Designing a minibinder against a Fibrisoma response regulator receiver protein

The target was a response regulator receiver protein from Fibrisoma, possibly a single domain of it. Its sequence was: MTSVPLVWVVDDDPDDQLIMAMAISQIAPAVRVNYFKDGLDVLTHLSQRPLYPRLIILDLNMPGKNGFETLNEIRNMPATHQLPVIIFTTSTHQQDRDRSILLGANAFYSKPGDYDQILLIMKEIADKWQLSGTAH

The starting design was a helical minibinder of 91 residues: MTREERREEEIYALASRLYRKLQALRGQPYPPEARRAHRAGARKFRALWEAAEYQPPSDRTLRRMIAILRAMLDILDREIERAERRRGGRR

The two are predicted to dock like this:
Amino acid sequence: MTSVPLVWVVDDDPDDQLIMAMAISQIAPAVRVNYFKDGLDVLTHLSQRPLYPRLIILDLNMPGKNGFETLNEIRNMPATHQLPVIIFTTSTHQQDRDRSILLGANAFYSKPGDYDQILLIMKEIADKWQLSGTAH
Amino acid sequence: MTREERREEEIYALASRLYRKLQALRGQPYPPEARRAHRAGARKFRALWEAAEYQPPSDRTLRRMIAILRAMLDILDREIERAERRRGGRR
Repeated sequence: MTSVPLVWVVDDDPDDQLIMAMAISQIAPAVRVNYFKDGLDVLTHLSQRPLYPRLIILDLNMPGKNGFETLNEIRNMPATHQLPVIIFTTSTHQQDRDRSILLGANAFYSKPGDYDQILLIMKEIADKWQLSGTAH
Repeated sequence: MTREERREEEIYALASRLYRKLQALRGQPYPPEARRAHRAGARKFRALWEAAEYQPPSDRTLRRMIAILRAMLDILDREIERAERRRGGRR
């Protein structure tokens, strides 16, 4: 009996959350998604020993605790040290990519210019993190 | 093709249009009232989508979701037009 893949999307912009919801529904319709608007909320939930996600999709540019700080703290918590975290952000700066990887991100994606490219990225993510909804 | 499947195809087409308009306005300020209305639409759309988890939404629910996306597009279209009038008025 296989479990439904759980993904956390962390982004303060409700428009970007909606776009992610649509892309996930097209590419990986069986995935359950929880949405968080800031890094502190995510970290508080993780400290309560929840059902951990298979993947966290994390934006860098958030008010309060930003994505770099959030990633760093996730990697410093023993229970979540190995949780897959990918960055999905508007930044195209190589410095942000390099910093994210050094802090322990599993991948870095810049938000592309059109929706078809979001679908291509989401397909790559779904394949790599087995988000199809069936166990293999 | 079912009515629900046609509605879903329309939703994804609208999502593509929505993203393009969001990208056209990214980094530009727009009126706080318009931003609040657009964000409320985004949250309501997600609430309806989440309520239909595990099962395809009914035709009625899909029509409500389409109406929300169209209202959001209308807001963005007005703000893009305003931004273009500002540019066109500066020579």

The site centered on a target helix presenting Leu18, Ile19, Ala21 and Met22, with Asp15 at one end and Ser25 and Gln26 at the other. Target Tyr35 and the stretch from Pro112 to Tyr115 flanked it. All structures and outcomes here were computed rather than measured, with binding judged by how a structure prediction model scored each interface. Each variant was built on, and compared with, the best design so far, called the parent.

The first variant combined Y19L and A42I. Binder Tyr19 lay against target Ile19, Tyr115, Ile118 and the nearby loop, hydrogen bonding to the Pro112 backbone, while binder Ala42 touched target Pro14 and Leu18. Predicted affinity fell sharply. Leucine lost the backbone bond and the Tyr115 contact, a plausible cause, although the bulkier isoleucine may have contributed.

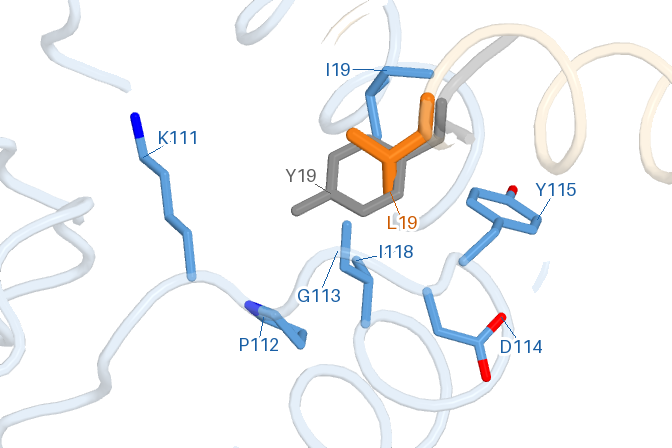
Y19L near target Ile19, Pro112 and Tyr115, with the old side chain gray, the new one orange and target residues blue. Throughout, dashed lines are the polar contacts of just the one model drawn; the description keeps to bonds found in a majority of the models.

E53Q changed a glutamate in the binder's second helix that only grazed target Arg32. The calculation favored it, and it became the parent. Glutamine merely brushed target Ser25 and Val31, so the contacts did not explain the gain.

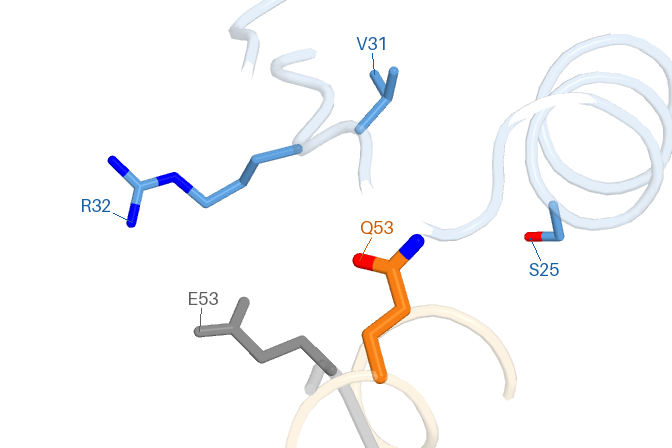
E53Q beside target Ser25, Val31 and Arg32.

Next came R46F with W49M. Binder Arg46 hydrogen bonded to target Gln17 and lay against Ala21 and Tyr35; binder Trp49 covered target Ala21 and Met22 and bonded to Ser25. The pair was predicted to be harmless but was not adopted. Phenylalanine kept the arginine's packing partners and methionine kept Ala21, suggesting that the two hydrogen bonds were dispensable.

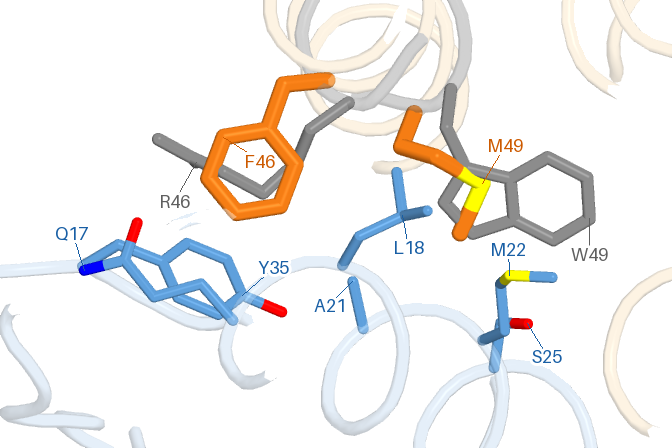
R46F and W49M facing target Gln17, Ala21, Ser25 and Tyr35.

Y12W and R46Q replaced binder Tyr12, which rested on target Met22 and Gln26, and the same arginine. The result was a large predicted loss. Tryptophan retained the tyrosine's partners and added target Ser25, whereas glutamine held only target Tyr35. Either added bulk at position 12 or thinner packing at 46 could have been responsible.

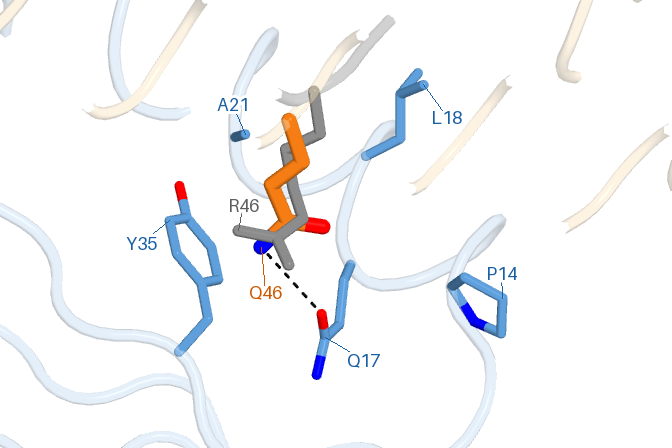
R46Q near target Gln17, Ala21 and Tyr35.

Y19R exchanged the binder tyrosine lying between target Ile19 and the Pro112 loop. This variant was far inferior by the score. Arginine kept the backbone hydrogen bond and even formed a salt bridge with target Asp16. The site probably preferred a flat aromatic ring to a flexible charged group, which is costly to remove from water.

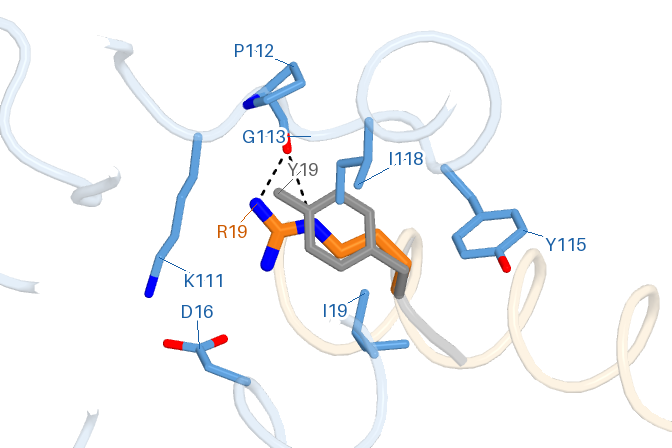
Y19R among target Asp16, Ile19, Pro112 and Tyr115.

F45Y added a hydroxyl to binder Phe45, which sat on target Leu18 and Met22. It was predicted to be harmful. The ring kept both partners, but binder Tyr12 and Trp49 lost their packing against target Met22. The longer ring system may have displaced its neighbors.

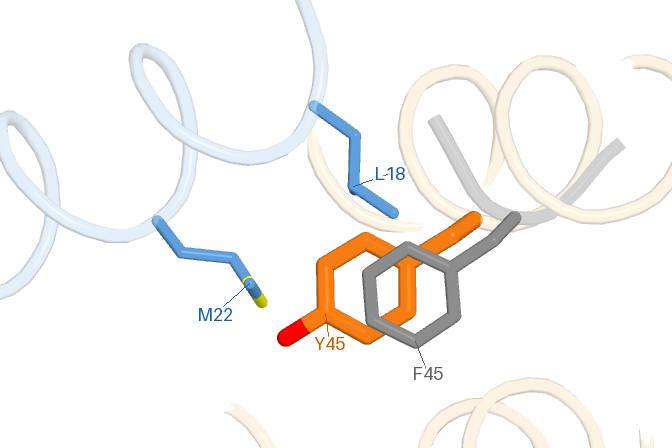
F45Y against target Leu18 and Met22.

Y12W returned alongside R26K and L69E. Binder Tyr12 touched target Met22 and Gln26, binder Arg26 formed a salt bridge from a loop to target Asp16, and binder Leu69 skimmed target Leu18. Predicted affinity dropped steeply. Tryptophan kept its position's partners, lysine lost the bridge, and glutamate brought a charge against nonpolar target Met22. Their separate costs could not be assigned.

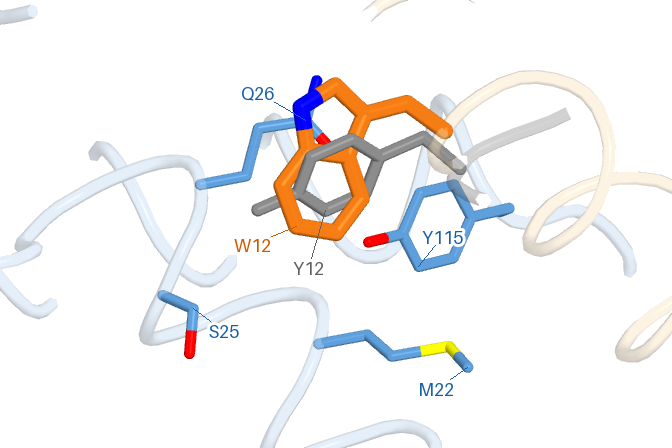
Y12W near target Met22, Ser25, Gln26 and Tyr115.

R26Q, R39K and A42S altered the binder near the acidic end of the site. Besides the Arg26 bridge, binder Arg39 paired with target Asp13, and binder Ala42 touched target Pro14 and Asp15. The score was essentially unchanged, and the parent stayed. Glutamine made no lasting contact, but lysine bridged target Asp13 and Asp15, and serine hydrogen bonded to Asp15. These polar gains may have offset the lost bridge.

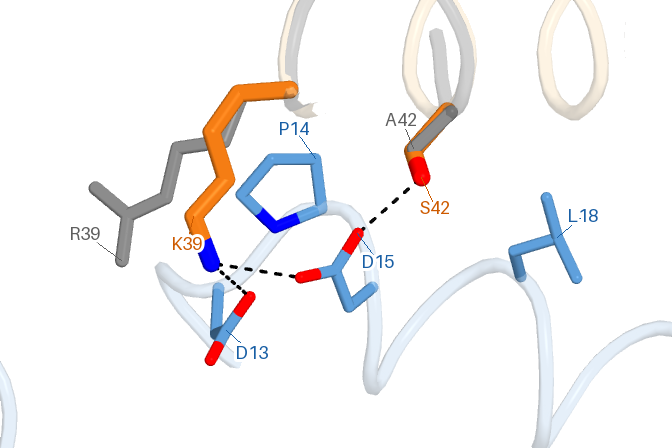
R39K and A42S near target Asp13, Pro14 and Asp15.

A15E replaced a small residue of the binder's first helix that sat against target Met22. The calculation strongly disfavored it. Glutamate hydrogen bonded to target Gln26 and Tyr115, but the binder shifted on the target. There was probably too little room for a large charged side chain, whatever bonds it could make.

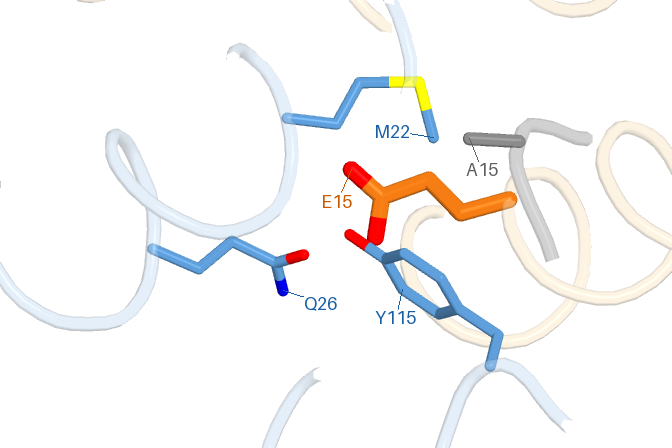
A15E among target Met22, Gln26 and Tyr115.

I11T, L18F and Q23L all lay in the first helix. Binder Ile11 and Leu18 lightly touched target Met22 and Leu18, respectively, and binder Gln23 bonded to the target Pro112 backbone. A large predicted loss followed. Phenylalanine pressed against target Leu18, Ile19 and Met22, the bond from position 23 disappeared, and the pose shifted. The new ring may have acted as a wedge, though it was not tested alone.

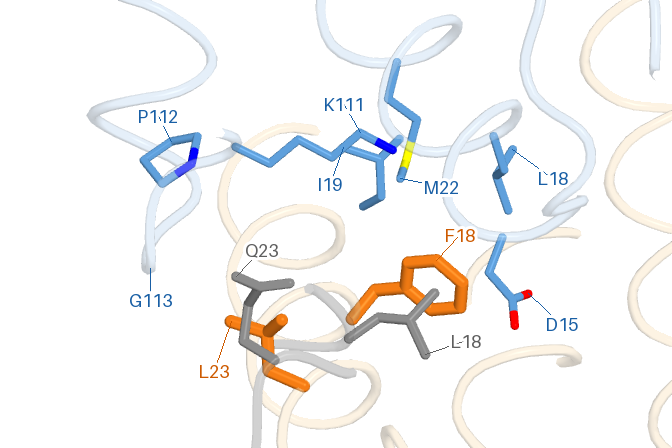
L18F and Q23L near target Leu18, Ile19, Met22 and Pro112.

P31L was then combined with R46F and W49M. Binder Pro31 sat in a loop without stable target contact, while Arg46 and Trp49 covered the patch around target Ala21. Predicted affinity rose, and all three substitutions entered the parent. Binder Phe46 lay on target Gln17, Leu18, Ala21 and Tyr35, and binder Met49 on target Ala21 and Met22. Since that pair alone had been neutral, P31L apparently made the difference. Leucine made no stable contact either, so its effect was presumably indirect.

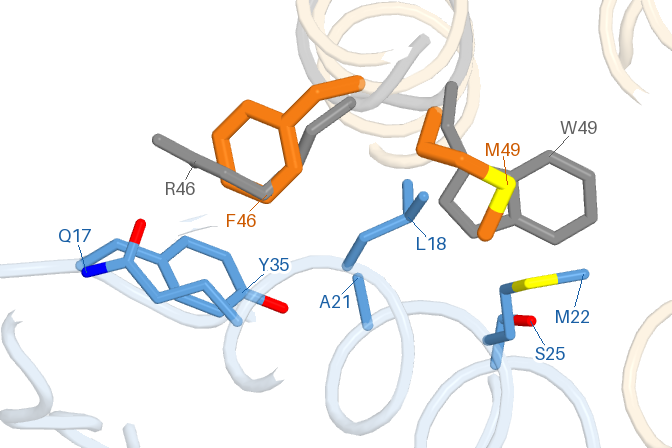
R46F and W49M facing target Leu18, Ala21, Met22 and Tyr35.

S16P and H38Y changed binder Ser16, which touched target Tyr115, and binder His38, which hydrogen bonded to target Asp15. The variant was superior by the score and became the parent. Both new residues kept those interactions, and binder Tyr12 gained packing and a backbone hydrogen bond at target Ser25. A subtle reseating may explain the gain, but neither substitution could be credited alone.

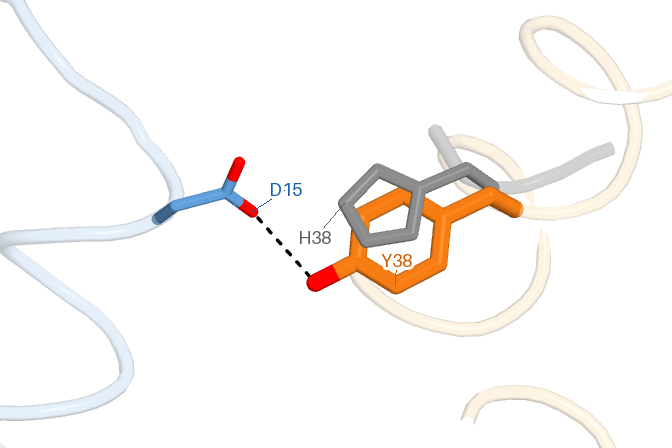
H38Y beside target Asp15.

Y38F and F46I replaced the binder tyrosine bonded to target Asp15 and the ring spanning target Gln17, Leu18, Ala21 and Tyr35. Together they were predicted to be harmful. Without a hydroxyl, position 38 lost its hydrogen bond, and isoleucine did not reach Ala21. Either loss could have mattered.

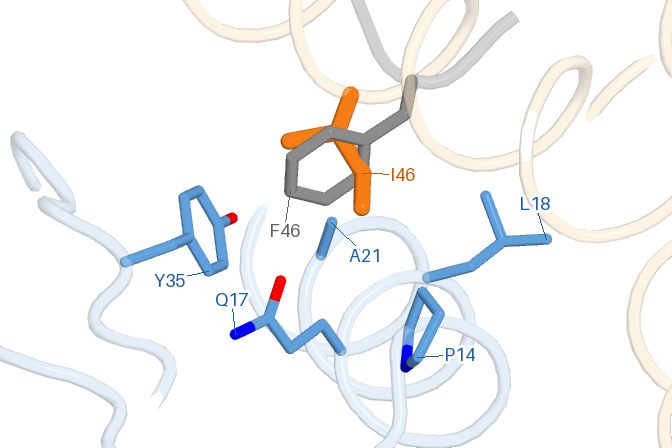
F46I near target Gln17, Leu18, Ala21 and Tyr35.

Y12L, A15L and F46G came together. Binder Tyr12 bonded to target Ser25, binder Ala15 touched target Met22 and Tyr115, and binder Phe46 covered the patch beside target Tyr35. Predicted affinity fell far below the parent's. Binder Leu12 lost the Ser25 bonds, the leucine at 15 kept the alanine's partners, and glycine left its patch almost bare. Losses at two parts of the interface probably added up.

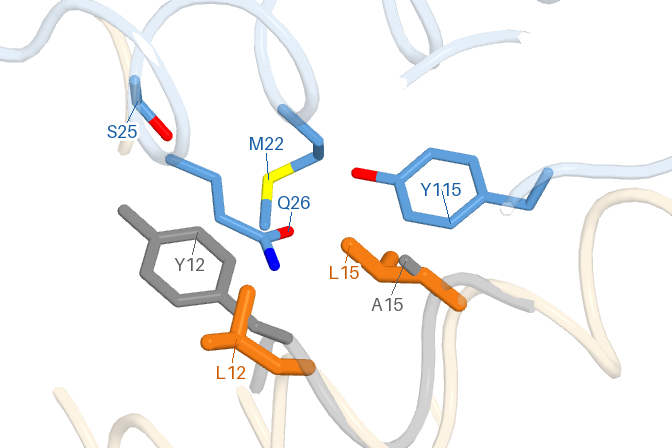
Y12L and A15L near target Met22, Ser25, Gln26 and Tyr115.

I11V and Y54F trimmed binder Ile11, which scarcely reached target Met22, and binder Tyr54, which leaned on target Arg32. The calculation showed no clear preference, so the parent was retained. Both contacts persisted, suggesting that the deleted methyl and hydroxyl groups contributed little.

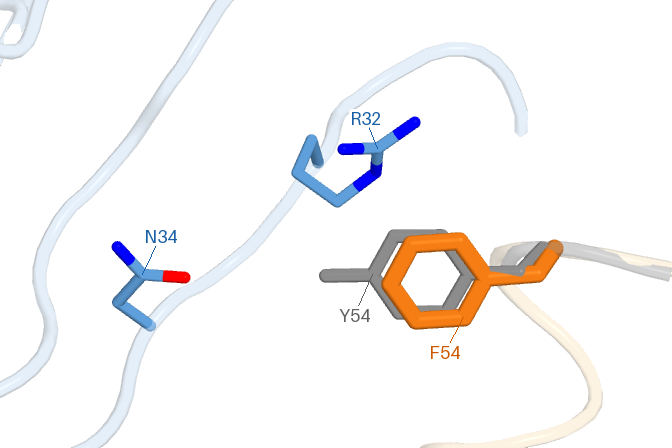
Y54F beside target Arg32 and Asn34.

F45Q put an amide in place of the binder ring on target Leu18 and Met22. It was predicted to be harmless, though it was not carried forward. Glutamine kept target Leu18, and binder Leu69 picked up target Met22, perhaps compensating. The earlier loss with tyrosine thus seemed more a matter of shape than of polarity, although the parents differed.

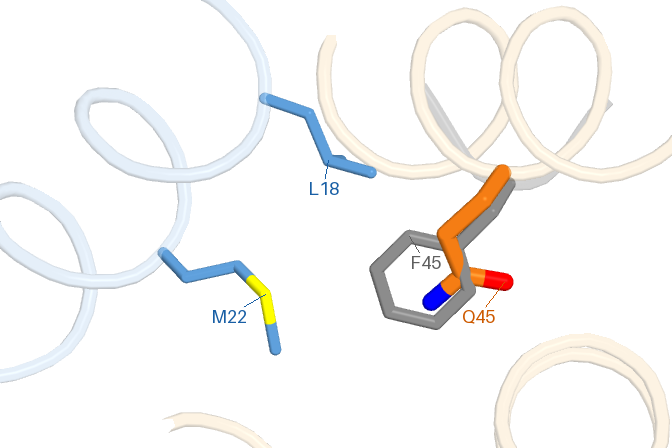
F45Q against target Leu18 and Met22.

A15N, Y38F and E50F changed the binder alanine on target Met22 and Tyr115, the tyrosine bonded to target Asp15, and a glutamate resting on target Tyr35. The combination was strongly disfavored. The binder adopted a different pose, with positions 15 and 38 out of stable contact and its Phe50 grazing target Asp114 and Tyr115. Crowding at position 15 was one possible trigger.

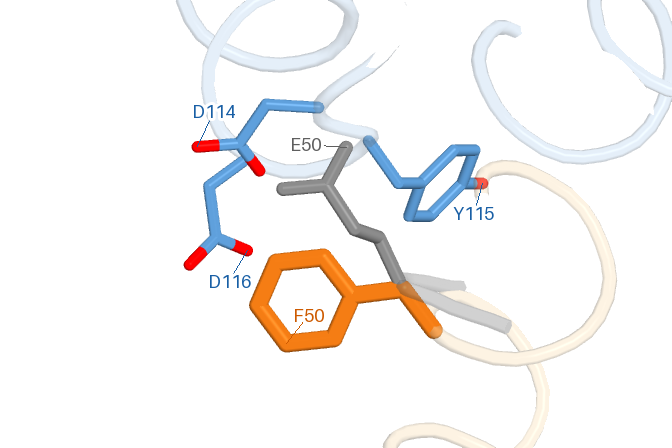
E50F near target Asp114, Tyr115 and Asp116, with the old binder laid onto the new pose.

F46I was also made alone, again replacing the ring on target Gln17, Leu18, Ala21 and Tyr35. It was inferior by the score. Isoleucine held only target Leu18, and binder Met49 lost target Met22. A short branched side chain apparently could not span a patch that arginine and phenylalanine both covered.

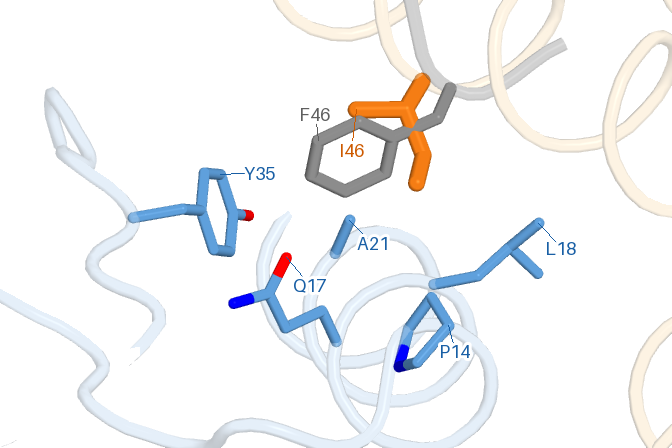
F46I facing target Pro14, Gln17, Leu18, Ala21 and Tyr35.

The best design carried S16P, P31L, H38Y, R46F, W49M and E53Q. It was far superior to the start by the score, and its interface was predicted with confidence. Its sequence was: MTREERREEEIYALAPRLYRKLQALRGQPYLPEARRAYRAGARKFFALMEAAQYQPPSDRTLRRMIAILRAMLDILDREIERAERRRGGRR

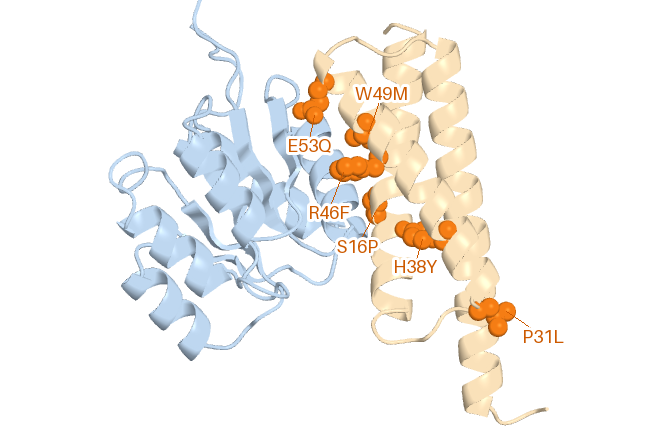
The final complex, with the target pale blue, the binder pale orange and side chains that differ from the start as orange spheres.

The predictions favored a binder that covered the target's nonpolar helix face and reached both flanks. On the first binder helix, they favored Tyr19, with its ring on target Ile19 and Tyr115 and a hydrogen bond to the Pro112 backbone, and a small Ala15 against target Met22. Binder Tyr12, bonded to target Ser25, also appeared worth keeping, although it was only ever replaced in combination.

On the second binder helix, the calculation favored a far-reaching side chain such as phenylalanine at 46, a hydrogen bond donor for target Asp15 at 38, and glutamine over glutamate at 53. Binder Pro16, Leu31, Tyr38 and Met49 were supported only in combinations. The predictions argued against arginine at 19, glutamate at 15, tyrosine at 45 and short side chains at 46. An added salt bridge or hydrogen bond was no guarantee of a predicted gain when the new residue fitted the center of the interface poorly.